# Fitting a nanobody to the ribonuclease P protein component

How can a nanobody grip a surface where small nonpolar patches lie among charged and polar groups? This site on the ribonuclease P protein component from the Nitrospinae/Tectomicrobia group combines a strand, loops and helices bearing several acidic side chains. Covering its nonpolar parts releases water, but burying a charge without a partner costs energy.

Target sequence: MRIRRGAEFALVLRKGRKRGNPLFTLHILRTEGAAVRLGVIASRGAGGAVQRNRAKRLLREAFRRLRPGLPPGLDMVAVAKRPLAEAGLSDVEGALRDALDRSGR

Starting nanobody: EVQLVESGGGVVQPGRSLRLSCAASGFTFSVALLHWVRQAPGKGLEWIGNIFTPRVINYNPSLKSLVTISRDDSTNTLYLQMNSLRAEDTAIYYCARSNLDVPPNPIDYWGKGTLVTVSS

This is the structural model for those sequences.
């Protein structure tokens, strides 16, 4: 499930709680609905076109693996950083899980 | 309780190599952002580098050719391999952990350090 509208991205970036690591910054906003959604931003700071596309795929796949275990009502935006494209999927999944676990505290 | 315990320091001859260890506990090691930092006598802190995953490692450019950072997730141990040691590498070497709850992720915990003396 993806966030696709610019206004939705802007809301999560503005009001969401932030968690960071060397691979990405995660913005997390609790919502009233049941949906659990991820938007991914990979700008030129995350690398060239190949690196940006890989970063997006890694984050979306990691999210897909984690989503069944997440509580309802989450809108999230991950802002990719340059090292992300060099990471393995299990590293990205672990980092995403850790960022989410910390946000629930 | 977070703990970082450095070891492997001591007196070593110039030109030799030395591997330092940092034993970690009290947090999930595999997703931690960990650093090596050193302080020579009478000097400020010098960042050596950090590691987030086995593949995401950053080094101080001035030290990049002399050091290697690695980790072993099965033993929760961070390593610093130093080669071709010189007298100016004499320092207390610290491992440290970034606080990932607060971007830009400042260091929130330091070990007590291990002394390396490079001397004839």

All structures and binding effects described here are predicted by computation rather than measured in a laboratory. Residues are numbered sequentially along each chain, without an antibody numbering scheme. Each mutant is compared with the template, meaning the best design so far, beginning with the starting nanobody.

## Mutant 1

Q: Do F52R and R55H, both in CDR2, reduce binding to the target?

A: Yes, they reduce predicted binding. One trades an aromatic ring for a positive charge, and the other removes a charge nearby. Neither design can be placed reliably on the target, so contacts cannot explain the loss.

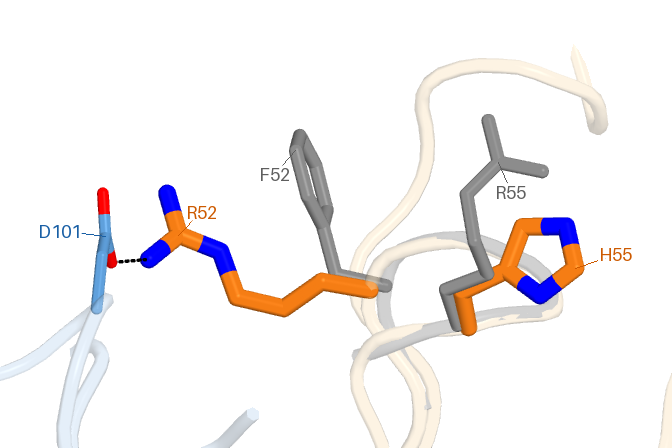
F52R and R55H near target D101, with the old binder laid onto the new pose, old side chains gray, new ones orange and the target blue. Here and below, any dashes link polar atoms that lie close in one sampled model; the discussion ignores those that don't recur across predictions.

## Mutant 2

Q: Is there any binding benefit from F52L with R55A?

A: None. The pair is a predicted liability. Leucine keeps position 52 nonpolar without a ring, and alanine strips away most of arginine's side chain. The binding geometry remains uncertain.

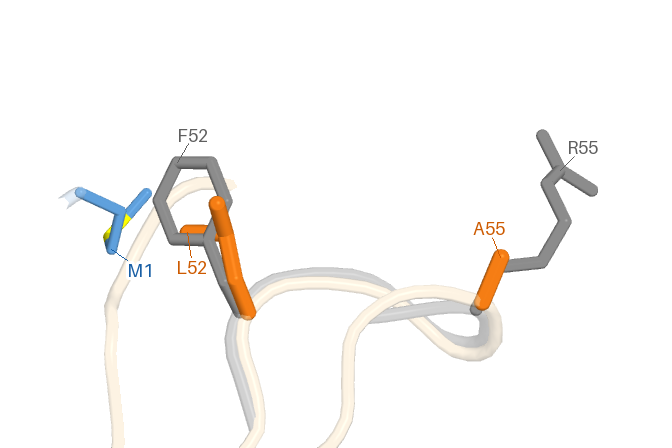
F52L and R55A near target M1, with the old binder laid onto the new pose.

## Mutant 3

Q: Claim: the F52M, V56T mutant binds better than the template. Agree or disagree?

A: Disagree; it is predicted to bind worse. Methionine is more flexible than phenylalanine, and threonine more polar than valine, but without a trustworthy structure the cause stays open.

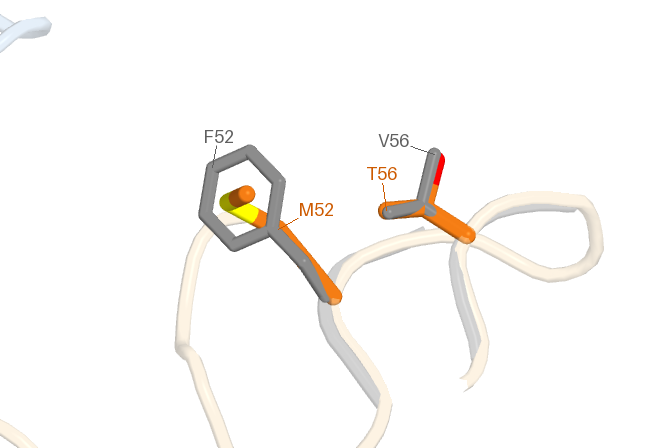
F52M and V56T, with the old binder laid onto the new pose and no target residue close enough to draw.

## Mutant 4

Q: Does combining L33W in CDR1 with F52V reduce binding?

A: Yes, modelled binding falls. Position 33 grows while position 52 shrinks, and there are still no dependable contacts to interpret. The starting nanobody remains the template.

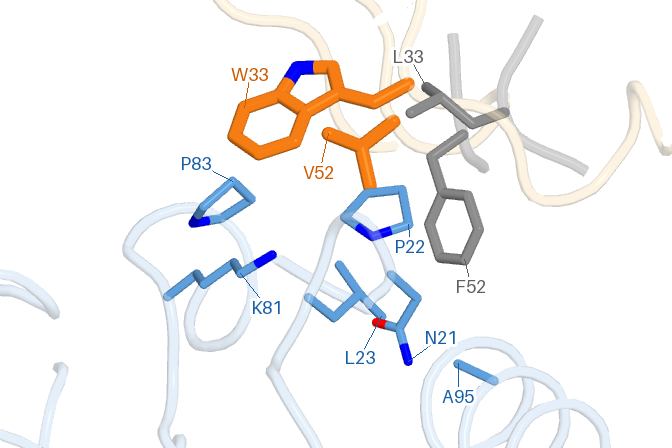
L33W and F52V with target N21, P22, L23, K81, P83 and A95.

## Mutant 5

Q: Any binding benefit from S98A and N105F in CDR3?

A: Yes, a large predicted benefit. The nanobody now takes a well-defined position, with its F105 against target G20 and N21. Glycine leaves the strand's backbone exposed, which plausibly suits a flat ring. Binder A98 makes no lasting contact, though it could contribute by shaping the loop. Both substitutions enter the template.

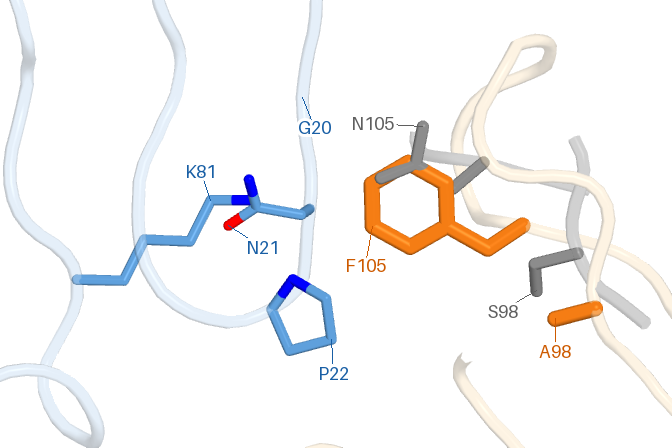
S98A and N105F with target G20, N21, P22 and K81.

## Mutant 6

Q: Claim: L33G with D101E makes a better binder than the template. Agree or disagree?

A: Disagree; computed binding is far worse. In the template, L33 rests on target P22, and D101 forms salt bridges with target R102 and R105. The mutant has no reliable placement. Glycine removes the packing side chain, while glutamate holds the same charge farther out, and either could be responsible.

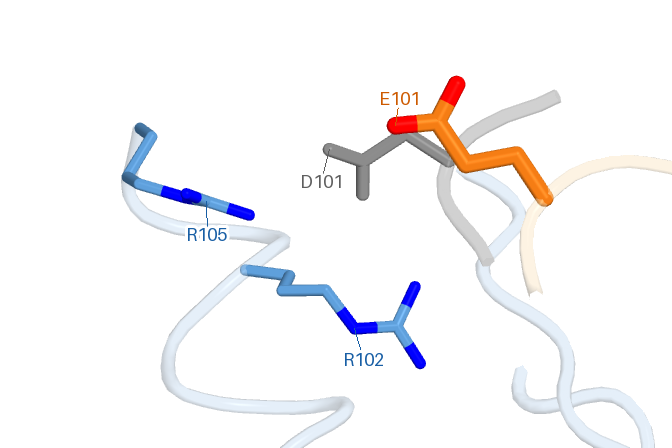
D101E with target R102 and R105, the mutant laid onto the earlier design's pose.

## Mutant 7

Q: Do L33F and F52T reduce binding to the target?

A: Yes, predicted binding drops sharply, and the complex becomes uncertain. The template's F52 nestles against target N21, P22, L23 and A95, a largely nonpolar patch. Small, polar threonine probably cannot cover it, although the bulkier residue at binder position 33, beside target P22, may also matter.

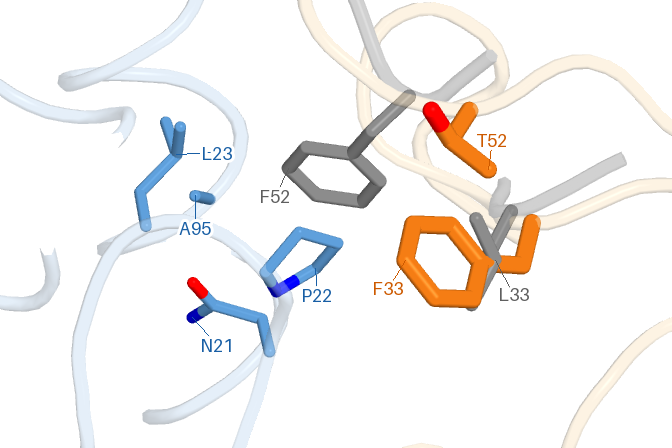
L33F and F52T with target N21, P22, L23 and A95.

## Mutant 8

Q: Is there any binding benefit from D101R?

A: None; it is expected to weaken binding. The new arginine still touches target R102, but both salt bridges disappear, as does the packing of binder L100 on target N21. This suggests that the target's arginines call for a negative partner here.

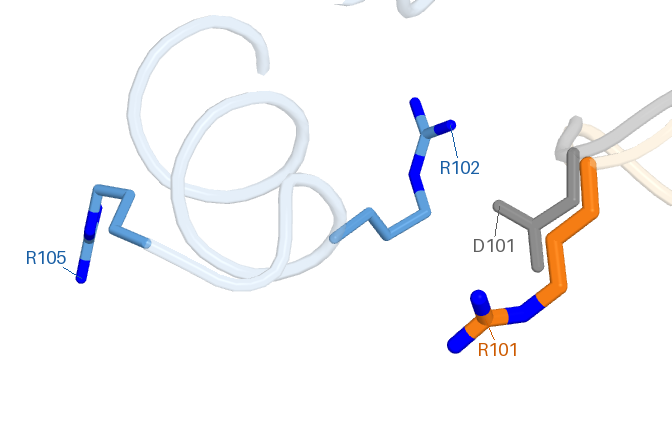
D101R with target R102 and R105.

## Mutant 9

Q: Claim: the N99D, P106I mutant outperforms the template. Agree or disagree?

A: Disagree; it binds worse in the prediction. Neither position steadily touches the target before or after, and binder L100 even gains packing against target R102. The contacts do not explain the loss, which might come from an altered CDR3 shape.

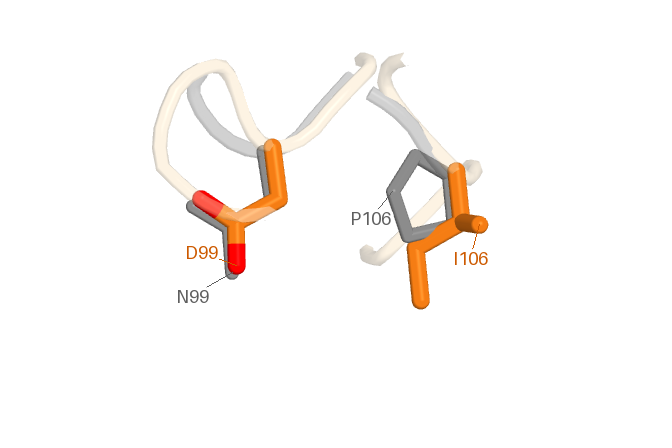
N99D and P106I, with no target residue close enough to draw.

## Mutant 10

Q: Does pairing L100A with F105Q reduce binding?

A: Yes, the predicted loss is large, and the binding geometry becomes unclear. The template's L100 lies against target N21 and makes a backbone hydrogen bond with target R102, while its F105 covers target G20 and N21. The pair removes two hydrophobic side chains from the same stretch of strand, probably loosening CDR3's hold.

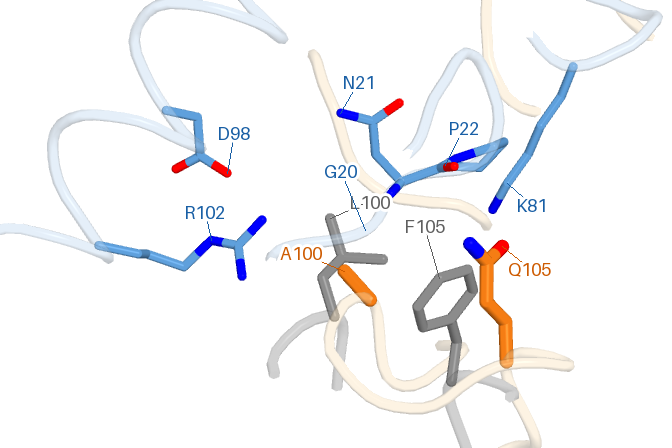
L100A and F105Q with target G20, N21, P22, K81, D98 and R102.

## Mutant 11

Q: Any binding benefit from F105Q alone?

A: None. It is a modelled liability. Glutamine only grazes target G20, N21 and P22, which supports a need for the ring's broad face. The loss is smaller than in mutant 10, implying that the binder's L100 side chain contributes too.

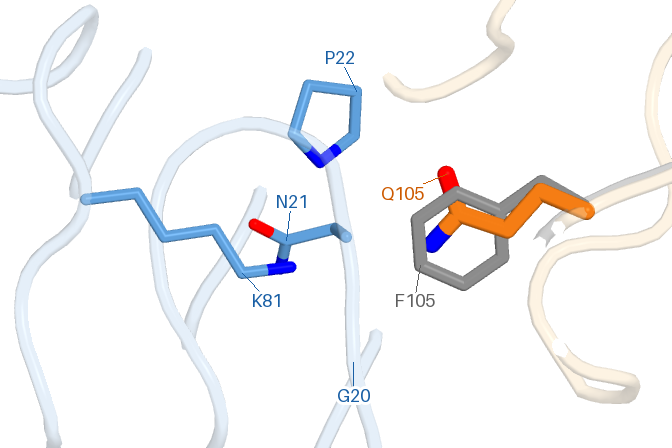
F105Q with target G20, N21, P22 and K81.

## Mutant 12

Q: Claim: T53D in CDR2 improves on the template. Agree or disagree?

A: Disagree; predicted binding is much worse. Binder T53 sits against target D91, so aspartate would bring two negative charges together. Repulsion is a likely reason that the mutant no longer settles into a clear position.

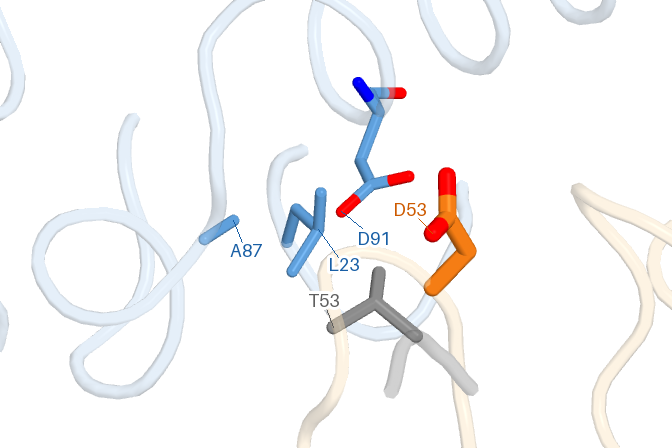
T53D with target L23, A87 and D91, the mutant laid onto the earlier design's pose.

## Mutant 13

Q: Does P104N reduce binding to the target?

A: No, it increases predicted binding. Neither residue keeps a contact with the target, so the effect appears indirect. Replacing rigid proline may help the loop present its neighboring F105. P104N joins the template.

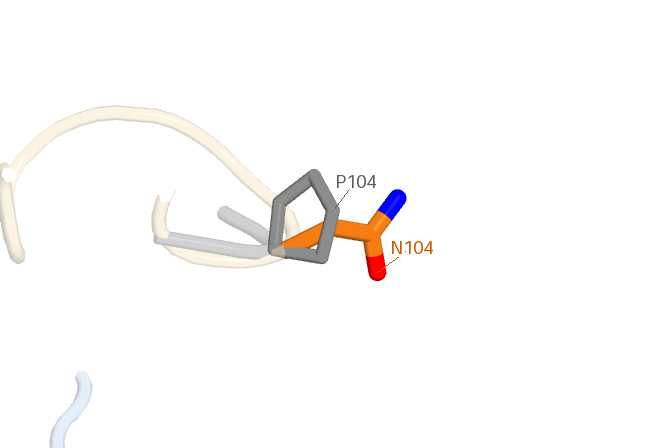
P104N, with no target residue close enough to draw.

## Mutant 14

Q: Is there any binding benefit from L100H?

A: None; it carries a heavy predicted cost. Leucine packs against target N21 and has a backbone hydrogen bond to target R102, whereas the mutant cannot be positioned with confidence. Histidine's polar, flat ring may fit poorly in a space suited to a branched hydrocarbon.

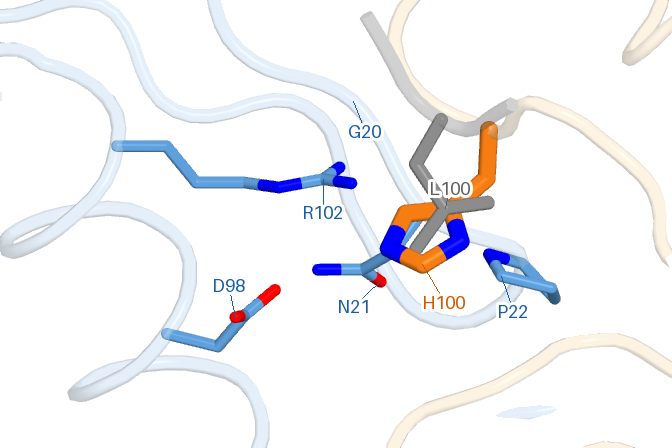
L100H with target G20, N21, P22, D98 and R102.

## Mutant 15

Q: Claim: the T53R, F105N mutant is a better binder than the template. Agree or disagree?

A: Disagree; it is computed to bind far worse, with no dependable arrangement on the target. F105N removes the ring that now spans target G20, N21 and P22. Arginine at binder position 53 could attract target D91 but could also crowd it, and the two substitutions' effects cannot be separated.

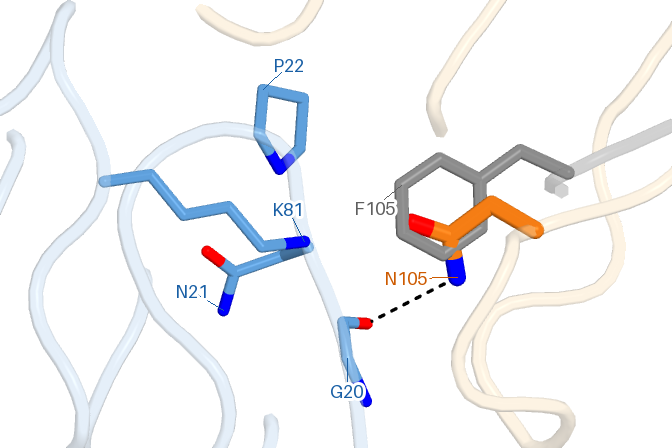
F105N with target G20, N21, P22 and K81.

## Mutant 16

Q: Do L33Y and T53A reduce binding to the target?

A: No, modelled binding improves. Tyrosine keeps the contact with target P22, alanine keeps the one with target D91, and binder V56 gains packing on target L23. Aromatic rings often stack well on proline, and a smaller residue at position 53 may let CDR2 settle closer. Both substitutions are carried into the template.

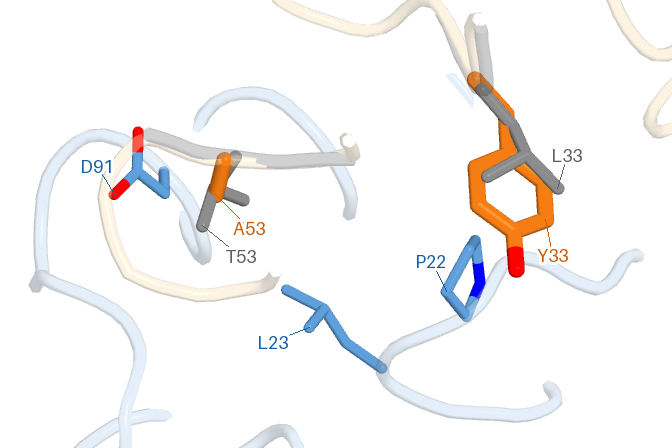
L33Y and T53A with target P22, L23 and D91.

## Mutant 17

Q: Any binding benefit from Y33L with P103E?

A: No predicted benefit, and no harm. Leucine meets target P22 as tyrosine does, and binder position 103 has no persistent contact either way. This hints that T53A matters more in mutant 16, although P103E could be masking a loss. The template is unchanged.

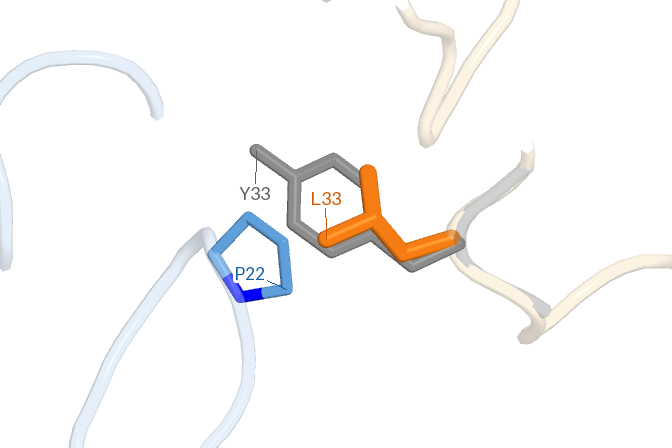
Y33L with target P22.

## What this target asks of a binder

The best design is mutant 16, which carries L33Y, T53A, S98A, P104N and N105F. It is predicted to bind far better than the starting nanobody, through a confidently modelled interface.

Its sequence: EVQLVESGGGVVQPGRSLRLSCAASGFTFSVAYLHWVRQAPGKGLEWIGNIFAPRVINYNPSLKSLVTISRDDSTNTLYLQMNSLRAEDTAIYYCARANLDVPNFPIDYWGKGTLVTVSS

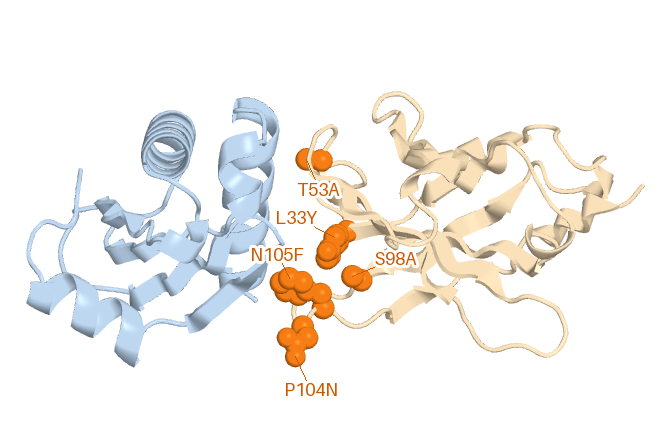
The whole final complex, with the target pale blue, the binder pale orange and side chains that differ from the start as orange spheres.

The predictions favor hydrophobic cover for the target's stretch from G20 to L23. Phenylalanine at binder position 105 lies over target G20, N21 and P22, and leucine at 100 spans target N21 and R102. Binder F52 reaches from target N21, P22 and L23 across to A95. Every mutant replacing it fares worse, though each also carries a second substitution. At binder position 33, either tyrosine or leucine appears to suit target P22.

Around that core, they favor aspartate at binder position 101 to pair with target R102, and a small, uncharged residue at 53 beside target D91. Binder V31 adds packing on target G94 and D98, as binder V56 does on target L23 and A87. Loop residues without steady contacts count too: asparagine is preferred to proline at binder position 104, while N99D with P106I is disfavored.

The predictions argue against placing like charges opposite target D91 or R102, and against polar replacements for the binder's L100 or F105.